# Mutating a minibinder against a Citrobacter Rap1a domain protein

The target is a Rap1a immunity protein domain-containing protein from Citrobacter, possibly just one domain of it: MNTIAKLILTFSLYIPLVSHAENTEEFNGDYLLNGYELYEKDHNAIYQLPASAAFSGYVRGIVTVLSAEKDICISDPFDINQAFDVVGSLLKTNPQERNNLPAVIVAEALVEKYPCSPNGPSQRN

The starting binder has 64 residues and three helices: MSREGFDLLESKLRSVAEDPSLSPTLRENAREALEDLDAVAASPSEEDAEFLRDFGESFLEAFQ

Computed backbone of the complex, before any changes:
């Protein structure tokens, strides 16, 4: 058995362990922010990386539910990437918000950005 | 694994996608969200099972 074959086997075992260990964090505000940052670097991350898919699925799902229940009001057409940026910006600028429940963080950001205000966009204002 | 919160979110999204009285934009958003959640659920690692549980619990607490 040659020395090169032993090195290849050792190296292969080492690499998967290191990568795996760094992605096992709790699903919290820090996890959401990491998913957003992956999306910022490459918008295809939401289709390729679990952390980014969890972020996009949460934001897209909550936008949809809140809109259907009339808790928020989105435009037609609607740009989902703006919703991603709204949530991501809140997480980046408010470290203390990262300790809240992920669904609460997302919902609060969306309610702030997309209020249903019959008086706001109406002729009265 | 407990998927109650995840199933609730999926159920609400299907209800939106299948409701012809809702706008085309909202129904499209619902279908895309279901695809995103399927991608999360299709990751079969032990870590993904923990993520799905915490994912669902967060939603359930916020919307129940």
């Amino acid at each position: 058995m040659n020395t090169i074959a032993k090195l290849i086997l050792t190296f292969s075992l080492y690499i998967p362990l290191v990568s795996h260990a760094e992605n096992t964090e709790e699903f919290n505000g820090d996890y959401l922010l990491n998913g957003y940052e992956l999306y910022e670097k490459d918008h295809n991350a939401i289709y390729q990386l679990p952390a980014s898919a969890a972020f996009s699925g949460y934001v897209r799902g909550i936008v949809t539910v809140l809109s259907a229940e009339k808790d928020i009001c989105i435009s037609d057409p609607f740009d989902i990437n703006q919703a991603f940026d709204v949530v991501g910006s809140l997480l980046k600028t408010n470290p203390q918000e990262r300790n809240n429940l992920p669904a609460v963080i997302v919902a609060e950001a969306l309610v702030e950005k997309y209020p249903c205000s019959p008086n706001g966009p109406s002729q009265r204002n | 694994m407990s998927r109650e919160g995840f199933d609730l979110l999926e159920s609400k999204l299907r209800s939106v996608a299948e409701d012809p009285s809702l706008s085309p934009t909202l129904r499209e958003n619902a279908r895309e969200a279901l695809e995103d959640l399927d991608a999360v659920a299709a990751s079969p690692s032990e870590e993904d099972a923990e993520f799905l549980r915490d994912f669902g619990e967060s939603f359930l607490e916020a919307f129940q």

The site centers on a helical stretch of the target, from A53 to E69. The binder's first two helices lie against the target's G57, G61 and T64, with salt bridges to R60 and E69. Its third helix meets the target's F27, Y31, Y58, I62, P102 and A103.

All structures and effects on binding here come from computation, not experiment. Each mutant is compared with the template, the best design up to that point. Residues belong to the binder unless marked as the target's.

## 1. A30K

A30, in helix 2, only grazes the target's T64. What happens when it becomes a long, charged lysine?

Prediction: Affinity is much lower, and the mutant finds no reliable placement on the target. Alanine may fit here because it is small, leaving the helix free to lie close against the target.

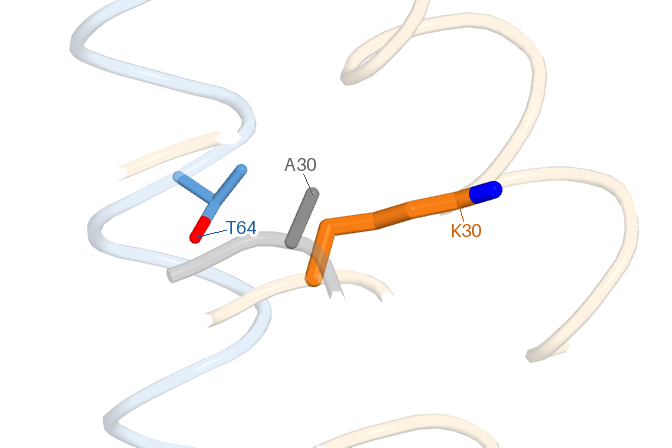
A30K overlaid on the template's pose near target T64, with the old side chain gray, the new one orange and target residues blue. The close-ups each come from a single predicted structure, whose polar contacts are dashed; the text goes by what most predictions agree on, which may be fewer bonds.

## 2. K12L and D54Y

K12, in helix 1, rests on the target's V65 and forms a salt bridge with its E69. D54, in helix 3, brushes the target's F27. How does the binder fare with both charges removed?

Prediction: The modelled interface deteriorates sharply, leaving no dependable pose. Leucine cannot keep the salt bridge and tyrosine adds bulk, so either could be responsible.

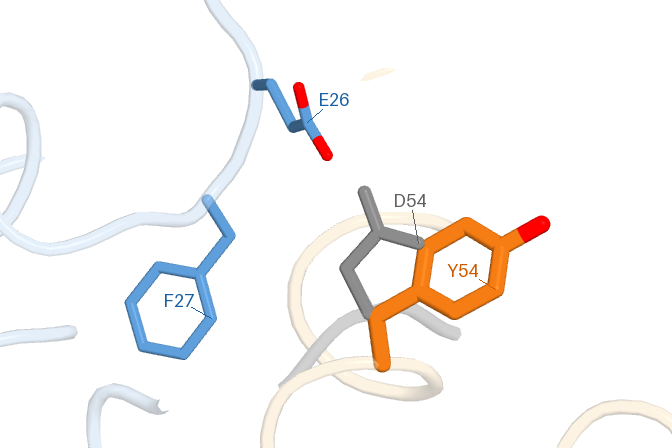
D54Y overlaid on the template's pose near target E26 and F27.

## 3. E32R

E32, in helix 2, lies against the target's R60 and pairs with its charge. What does reversing the binder's charge do?

Prediction: Affinity is essentially unchanged, and the template stays. R32 still lies against the target's R60 without the salt bridge, while L9 loses the target's G61. This ion pair seems dispensable, perhaps because D36 also pairs with that arginine.

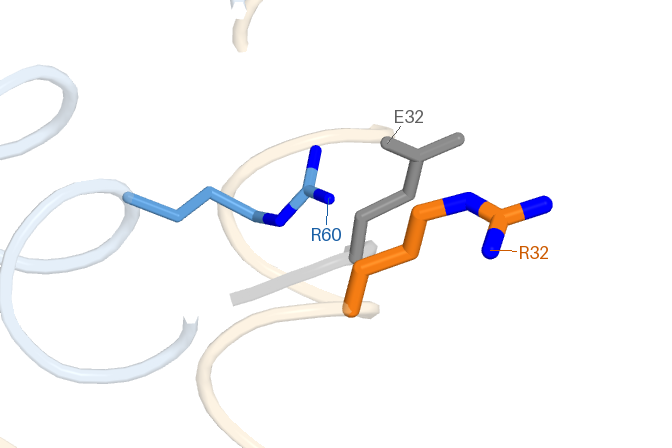
E32R beside target R60.

## 4. A30T, D36N, D48Q and E61P

D36, in helix 2, hydrogen bonds to the target's S56, rests on its G57 and pairs with its R60. A30, D48 and E61 lightly touch the target's T64, P50 and L101, respectively. What follows from replacing all four?

Prediction: The combination is expected to impair binding severely, and no trustworthy pose emerges. Possible causes include a branched residue at position 30, the lost charge at 36 and a proline disrupting helix 3.

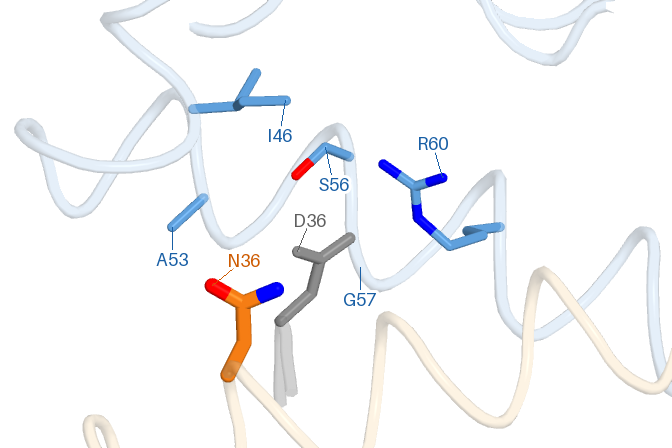
D36N overlaid on the template's pose near target S56, G57 and R60.

## 5. E32R and S58F

E32 pairs with the target's R60. S58, in helix 3, touches the target's P102 and hydrogen bonds to its Y58 and the backbone of its A103. How do arginine and phenylalanine do in their places?

Prediction: Affinity is far lower, with no well-defined complex. Since E32R alone is neutral, suspicion falls on S58F. Its ring cannot make serine's side-chain hydrogen bonds and is probably too large for the space.

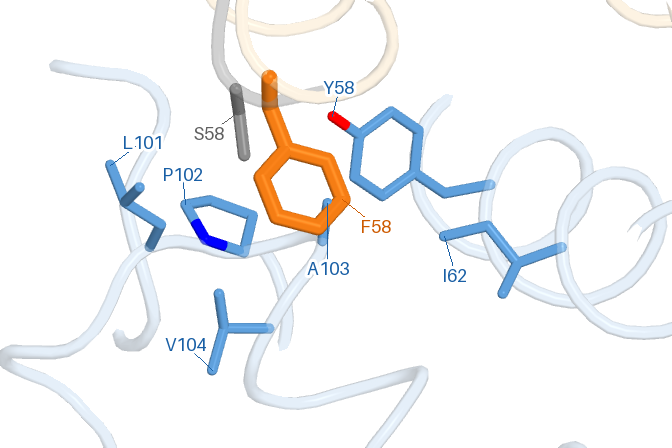
S58F overlaid on the template's pose near target Y58, P102 and A103.

## 6. N29I

N29, in helix 2, sits in loose contact with the target's R60, V63, T64, I74 and F78. What is the effect of an isoleucine here?

Prediction: The modelled interface improves greatly, and this mutant becomes the template. I29 packs against the target's V63, F78 and R60. This largely nonpolar pocket probably suits a hydrocarbon better than an amide, which is costly to strip of water. Elsewhere, D36 gains a hydrogen bond to the target's G57 backbone, and F59 moves its packing from the target's Y58 and I62 to V65.

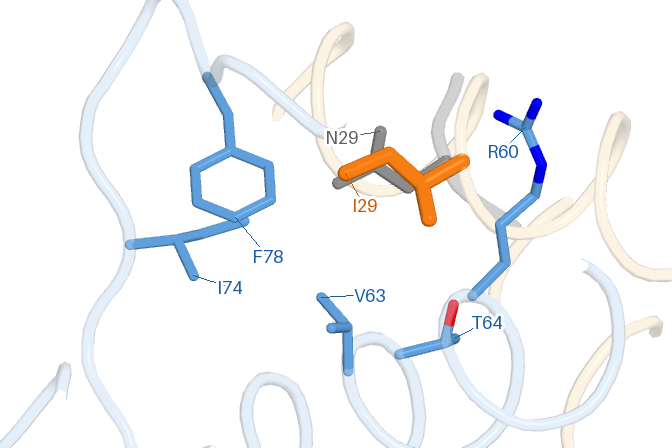
N29I among target R60, V63, T64, I74 and F78.

## 7. L22S

L22 lies in the loop between helices 1 and 2 and has no lasting contact with the target. Does a small polar residue make a difference?

Prediction: Affinity holds about level, so the template is kept. S22 makes no stable contact either, which likely explains the indifference.

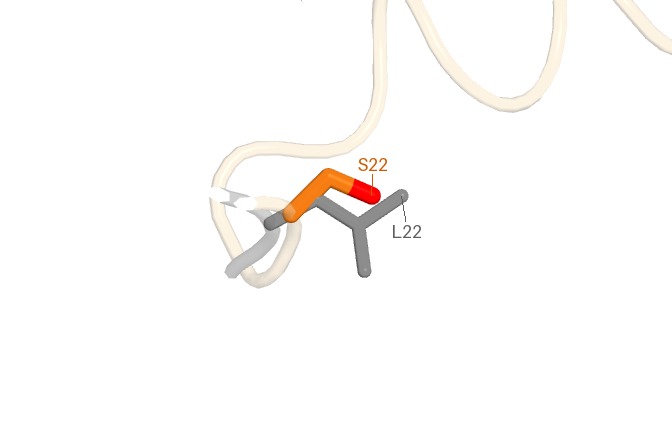
L22S, with no target residue near enough to draw.

## 8. F59K and F63L

In helix 3, F59 rests on the target's V65 and has a backbone hydrogen bond with its Y58. F63 covers the target's I62, V65, L66 and A103. What happens without the two rings?

Prediction: Affinity is lower, and the binder shifts. K59 makes no persistent contact, and L63 moves to the target's A107 and E108. F6 and L9 reach the target's Y58, but V40 and F51 lose contacts. The rings probably hold helix 3 on this hydrophobic patch, though their separate contributions are unknown.

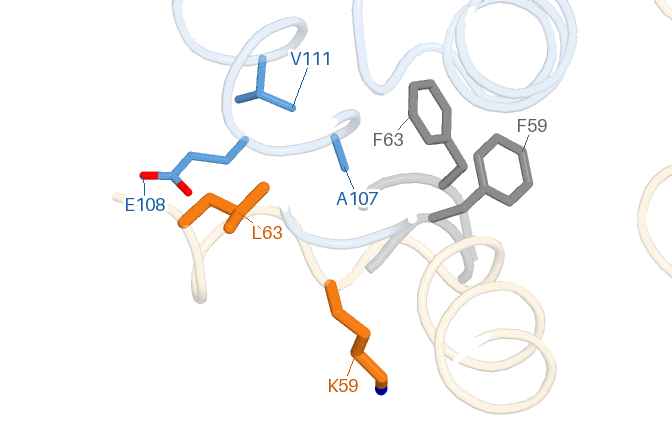
F59K and F63L, with the old binder overlaid on the new pose, near target A107, E108 and V111.

## 9. L26Y, E32D, A33V and F55V

In helix 2, L26 nestles against the target's T64, S67 and A68, while E32 and A33 contact its R60. In helix 3, F55 meets the target's F27, A54 and Y58. How does resizing all four play out?

Prediction: These mutations are expected to impair binding badly, and the mutant has no convincing pose. Tyrosine and V33 may crowd helix 2, or V55 may be too short to reach its partners. No single cause can be assigned.

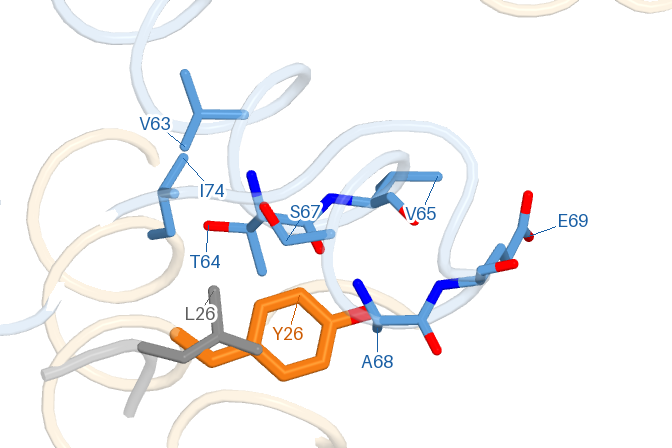
L26Y overlaid on the template's pose near target T64, S67 and A68.

## 10. L13M, A30N, E32Y and D36E

L13, in helix 1, lies on the target's G61 and T64, and A30 skims that same threonine. E32 and D36 pair with the target's R60, and D36 also bonds to its S56 and G57. What comes of enlarging all four?

Prediction: Affinity falls steeply, and the binder cannot be placed with confidence. Glutamate keeps the charge at position 36 but may overshoot aspartate's hydrogen bonds. This is also another poor result with a larger residue at 30, although the mutations cannot be separated.

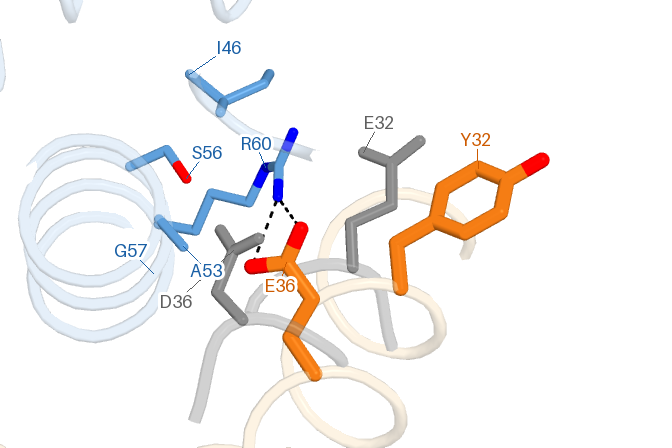
D36E and E32Y near target S56, G57 and R60.

## 11. F55M and S58D

F55 lies against the target's F27, A54 and Y58, with a backbone hydrogen bond to that tyrosine. S58 touches the target's P102 and bonds to its Y58 and A103. How do methionine and aspartate compare?

Prediction: The pair is expected to improve binding and joins the template. M55 keeps the packing, though not the backbone bond. D58 retains serine's hydrogen bonds and adds packing on the target's F27, Y58, L101 and A103. L9 and F59 also settle on the target's Y58. Aspartate may fill the space while still bonding, as phenylalanine cannot, but methionine's flexibility could equally contribute.

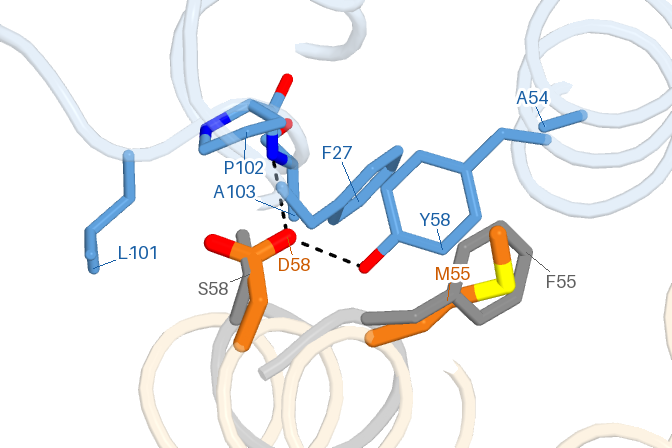
F55M and S58D among target F27, A54, Y58, L101, P102 and A103.

## 12. L9M and E32D

L9, in helix 1, now touches the target's Y58, and E32 pairs with the target's R60. What do two conservative swaps do?

Prediction: The modelled interface is about as good as before, and neither mutation is kept. M9 and D32 preserve those contacts, while K12 slips off the target's V65. Similar chemistry seems to serve equally well at both positions.

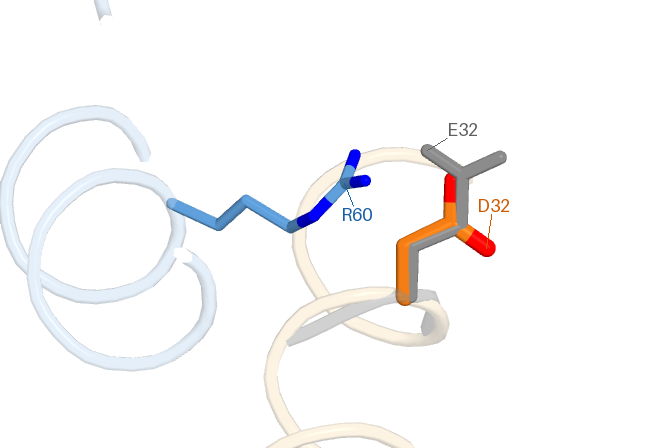
E32D beside target R60.

## 13. R3F, A39V, P44G and F51N

R3 and P44, in loops, and A39, in helix 2, have no regular partner on the target. F51, in helix 3, contacts the target's F27, Y31 and A54. What is the net effect of changing all four?

Prediction: Affinity is higher, and all four mutations enter the template. V39 reaches the target's Y47 and A53, and V40 and D48 gain its P50. N51 keeps only the target's Y31, A62 loses the target's A103, and F3 and G44 make no lasting contact. The added packing around the end of helix 2 is a plausible cause, but no mutation is tested alone.

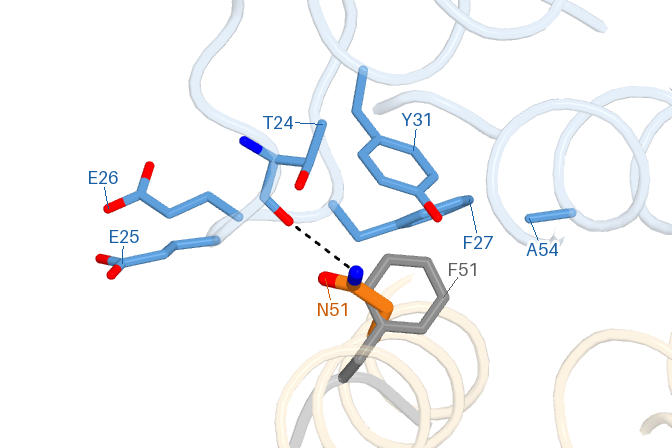
F51N near target F27, Y31 and A54.

## 14. L37F and E47A

L37, in helix 2, rests on the target's G57. E47, in helix 3, hydrogen bonds to the target's E25 backbone. What results from enlarging one and trimming the other?

Prediction: Affinity hardly moves, and the template stands. F37 adds the target's Y58, and N51 bonds to the target's Y31. A47 loses its contact, and K12 leaves the target's V65. The gains and losses may cancel.

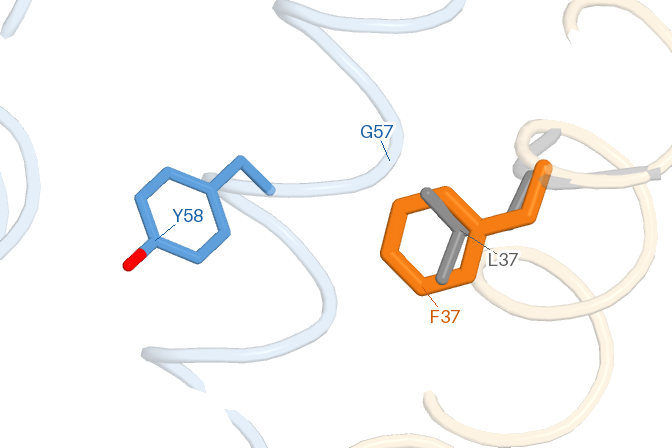
L37F beside target G57 and Y58.

## 15. D36N, E47V, F59H and F63R

D36 engages the target's S56, G57 and R60, and E47 bonds to its E25. F59 and F63 together cover the target's Y58, I62, V65, L66 and A103. How does the binder respond to these four replacements?

Prediction: The modelled interface deteriorates greatly, and the pose changes. N36 keeps its hydrogen bonds and trades the salt bridge for a hydrogen bond to the target's R60. V47, H59 and R63 all disengage, and contacts with the target's P50 and Y31 are lost. Polar residues on the hydrophobic patch are a likely cause, though the lost charge at 36 may contribute.

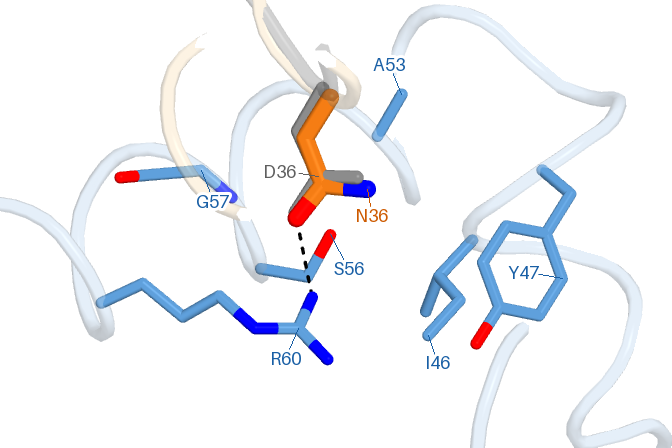
D36N near target S56, G57 and R60.

## 16. E61F

E61, near the end of helix 3, leans on the target's L101. What does an aromatic ring do beside that leucine?

Prediction: Affinity is much the same, so the mutation is left out. F61 makes no steady contact, F63 loses the target's A103, and N51 bonds to the target's Y31. A nearby leucine is apparently not enough to give the ring a place to pack.

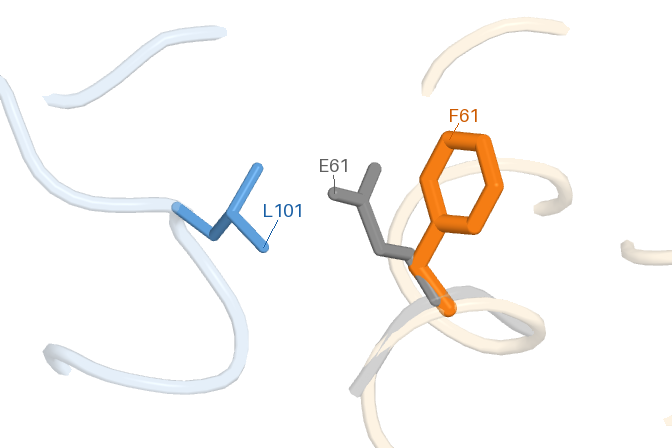
E61F near target L101.

## 17. D48M and F59G

In helix 3, D48 touches the target's P50, and F59 lies on the target's Y58 and V65. What happens with methionine and glycine there?

Prediction: The pair is expected to impair binding heavily, and the binder moves. M48 finds the target's F27 and Y31, but G59 has no stable contact, and L37, V40 and N51 lose packing. Glycine removes the ring and tends to destabilize helices, making it the likelier culprit, though D48M is not ruled out.

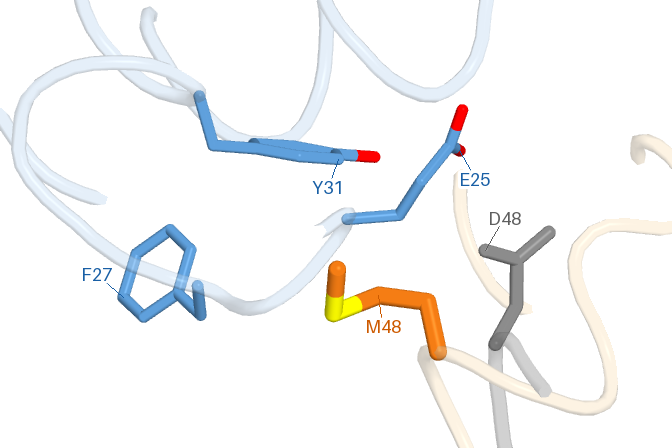
D48M, with the old binder overlaid on the new pose, near target E25, F27 and Y31.

## What the target wants from a binder

The best design is mutant 13, which carries R3F, N29I, A39V, P44G, F51N, F55M and S58D. Its modelled interface is confident, and its predicted affinity is far higher than that of the starting binder.

Its sequence is: MSFEGFDLLESKLRSVAEDPSLSPTLREIAREALEDLDVVAASGSEEDAENLRDMGEDFLEAFQ

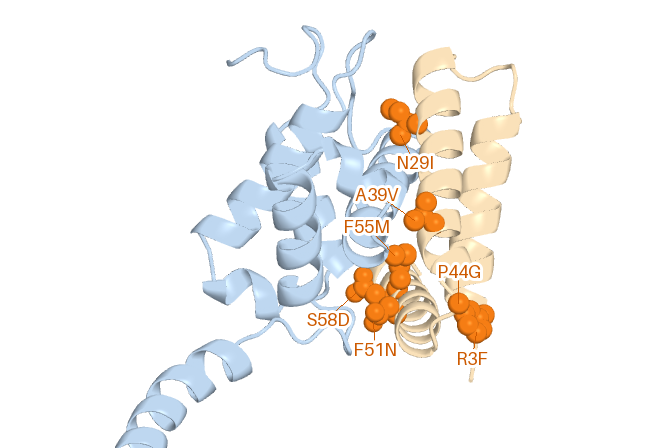
The final complex, with the target pale blue, the binder pale orange and side chains that differ from the start as orange spheres.

The predictions most clearly favor a hydrophobic residue at position 29, where isoleucine alone brings a large gain against the target's V63, F78 and R60. Next door, they favor a small residue at 30, since every mutant that enlarges the alanine fares far worse.

In helix 3, they favor phenylalanines at 59 and 63 over the target's Y58, I62, V65 and L66, and a compact hydrogen-bonding residue at 58 for the target's Y58 and A103 backbone. Methionine at 55 and valine at 39 supply nonpolar packing in the best design. Aspartate at 36 looks worth keeping for the target's S56, G57 and R60, as do K12, L13 and L26 along the target's central helix. All of these preferences rest on combined mutations and are less certain.

Positions 22 and 32 tolerate the swaps tested alone, and 61 accepts phenylalanine. The predictions argue against bulk at 30 or 58, and against polar residues or glycine in place of the rings at 59 and 63.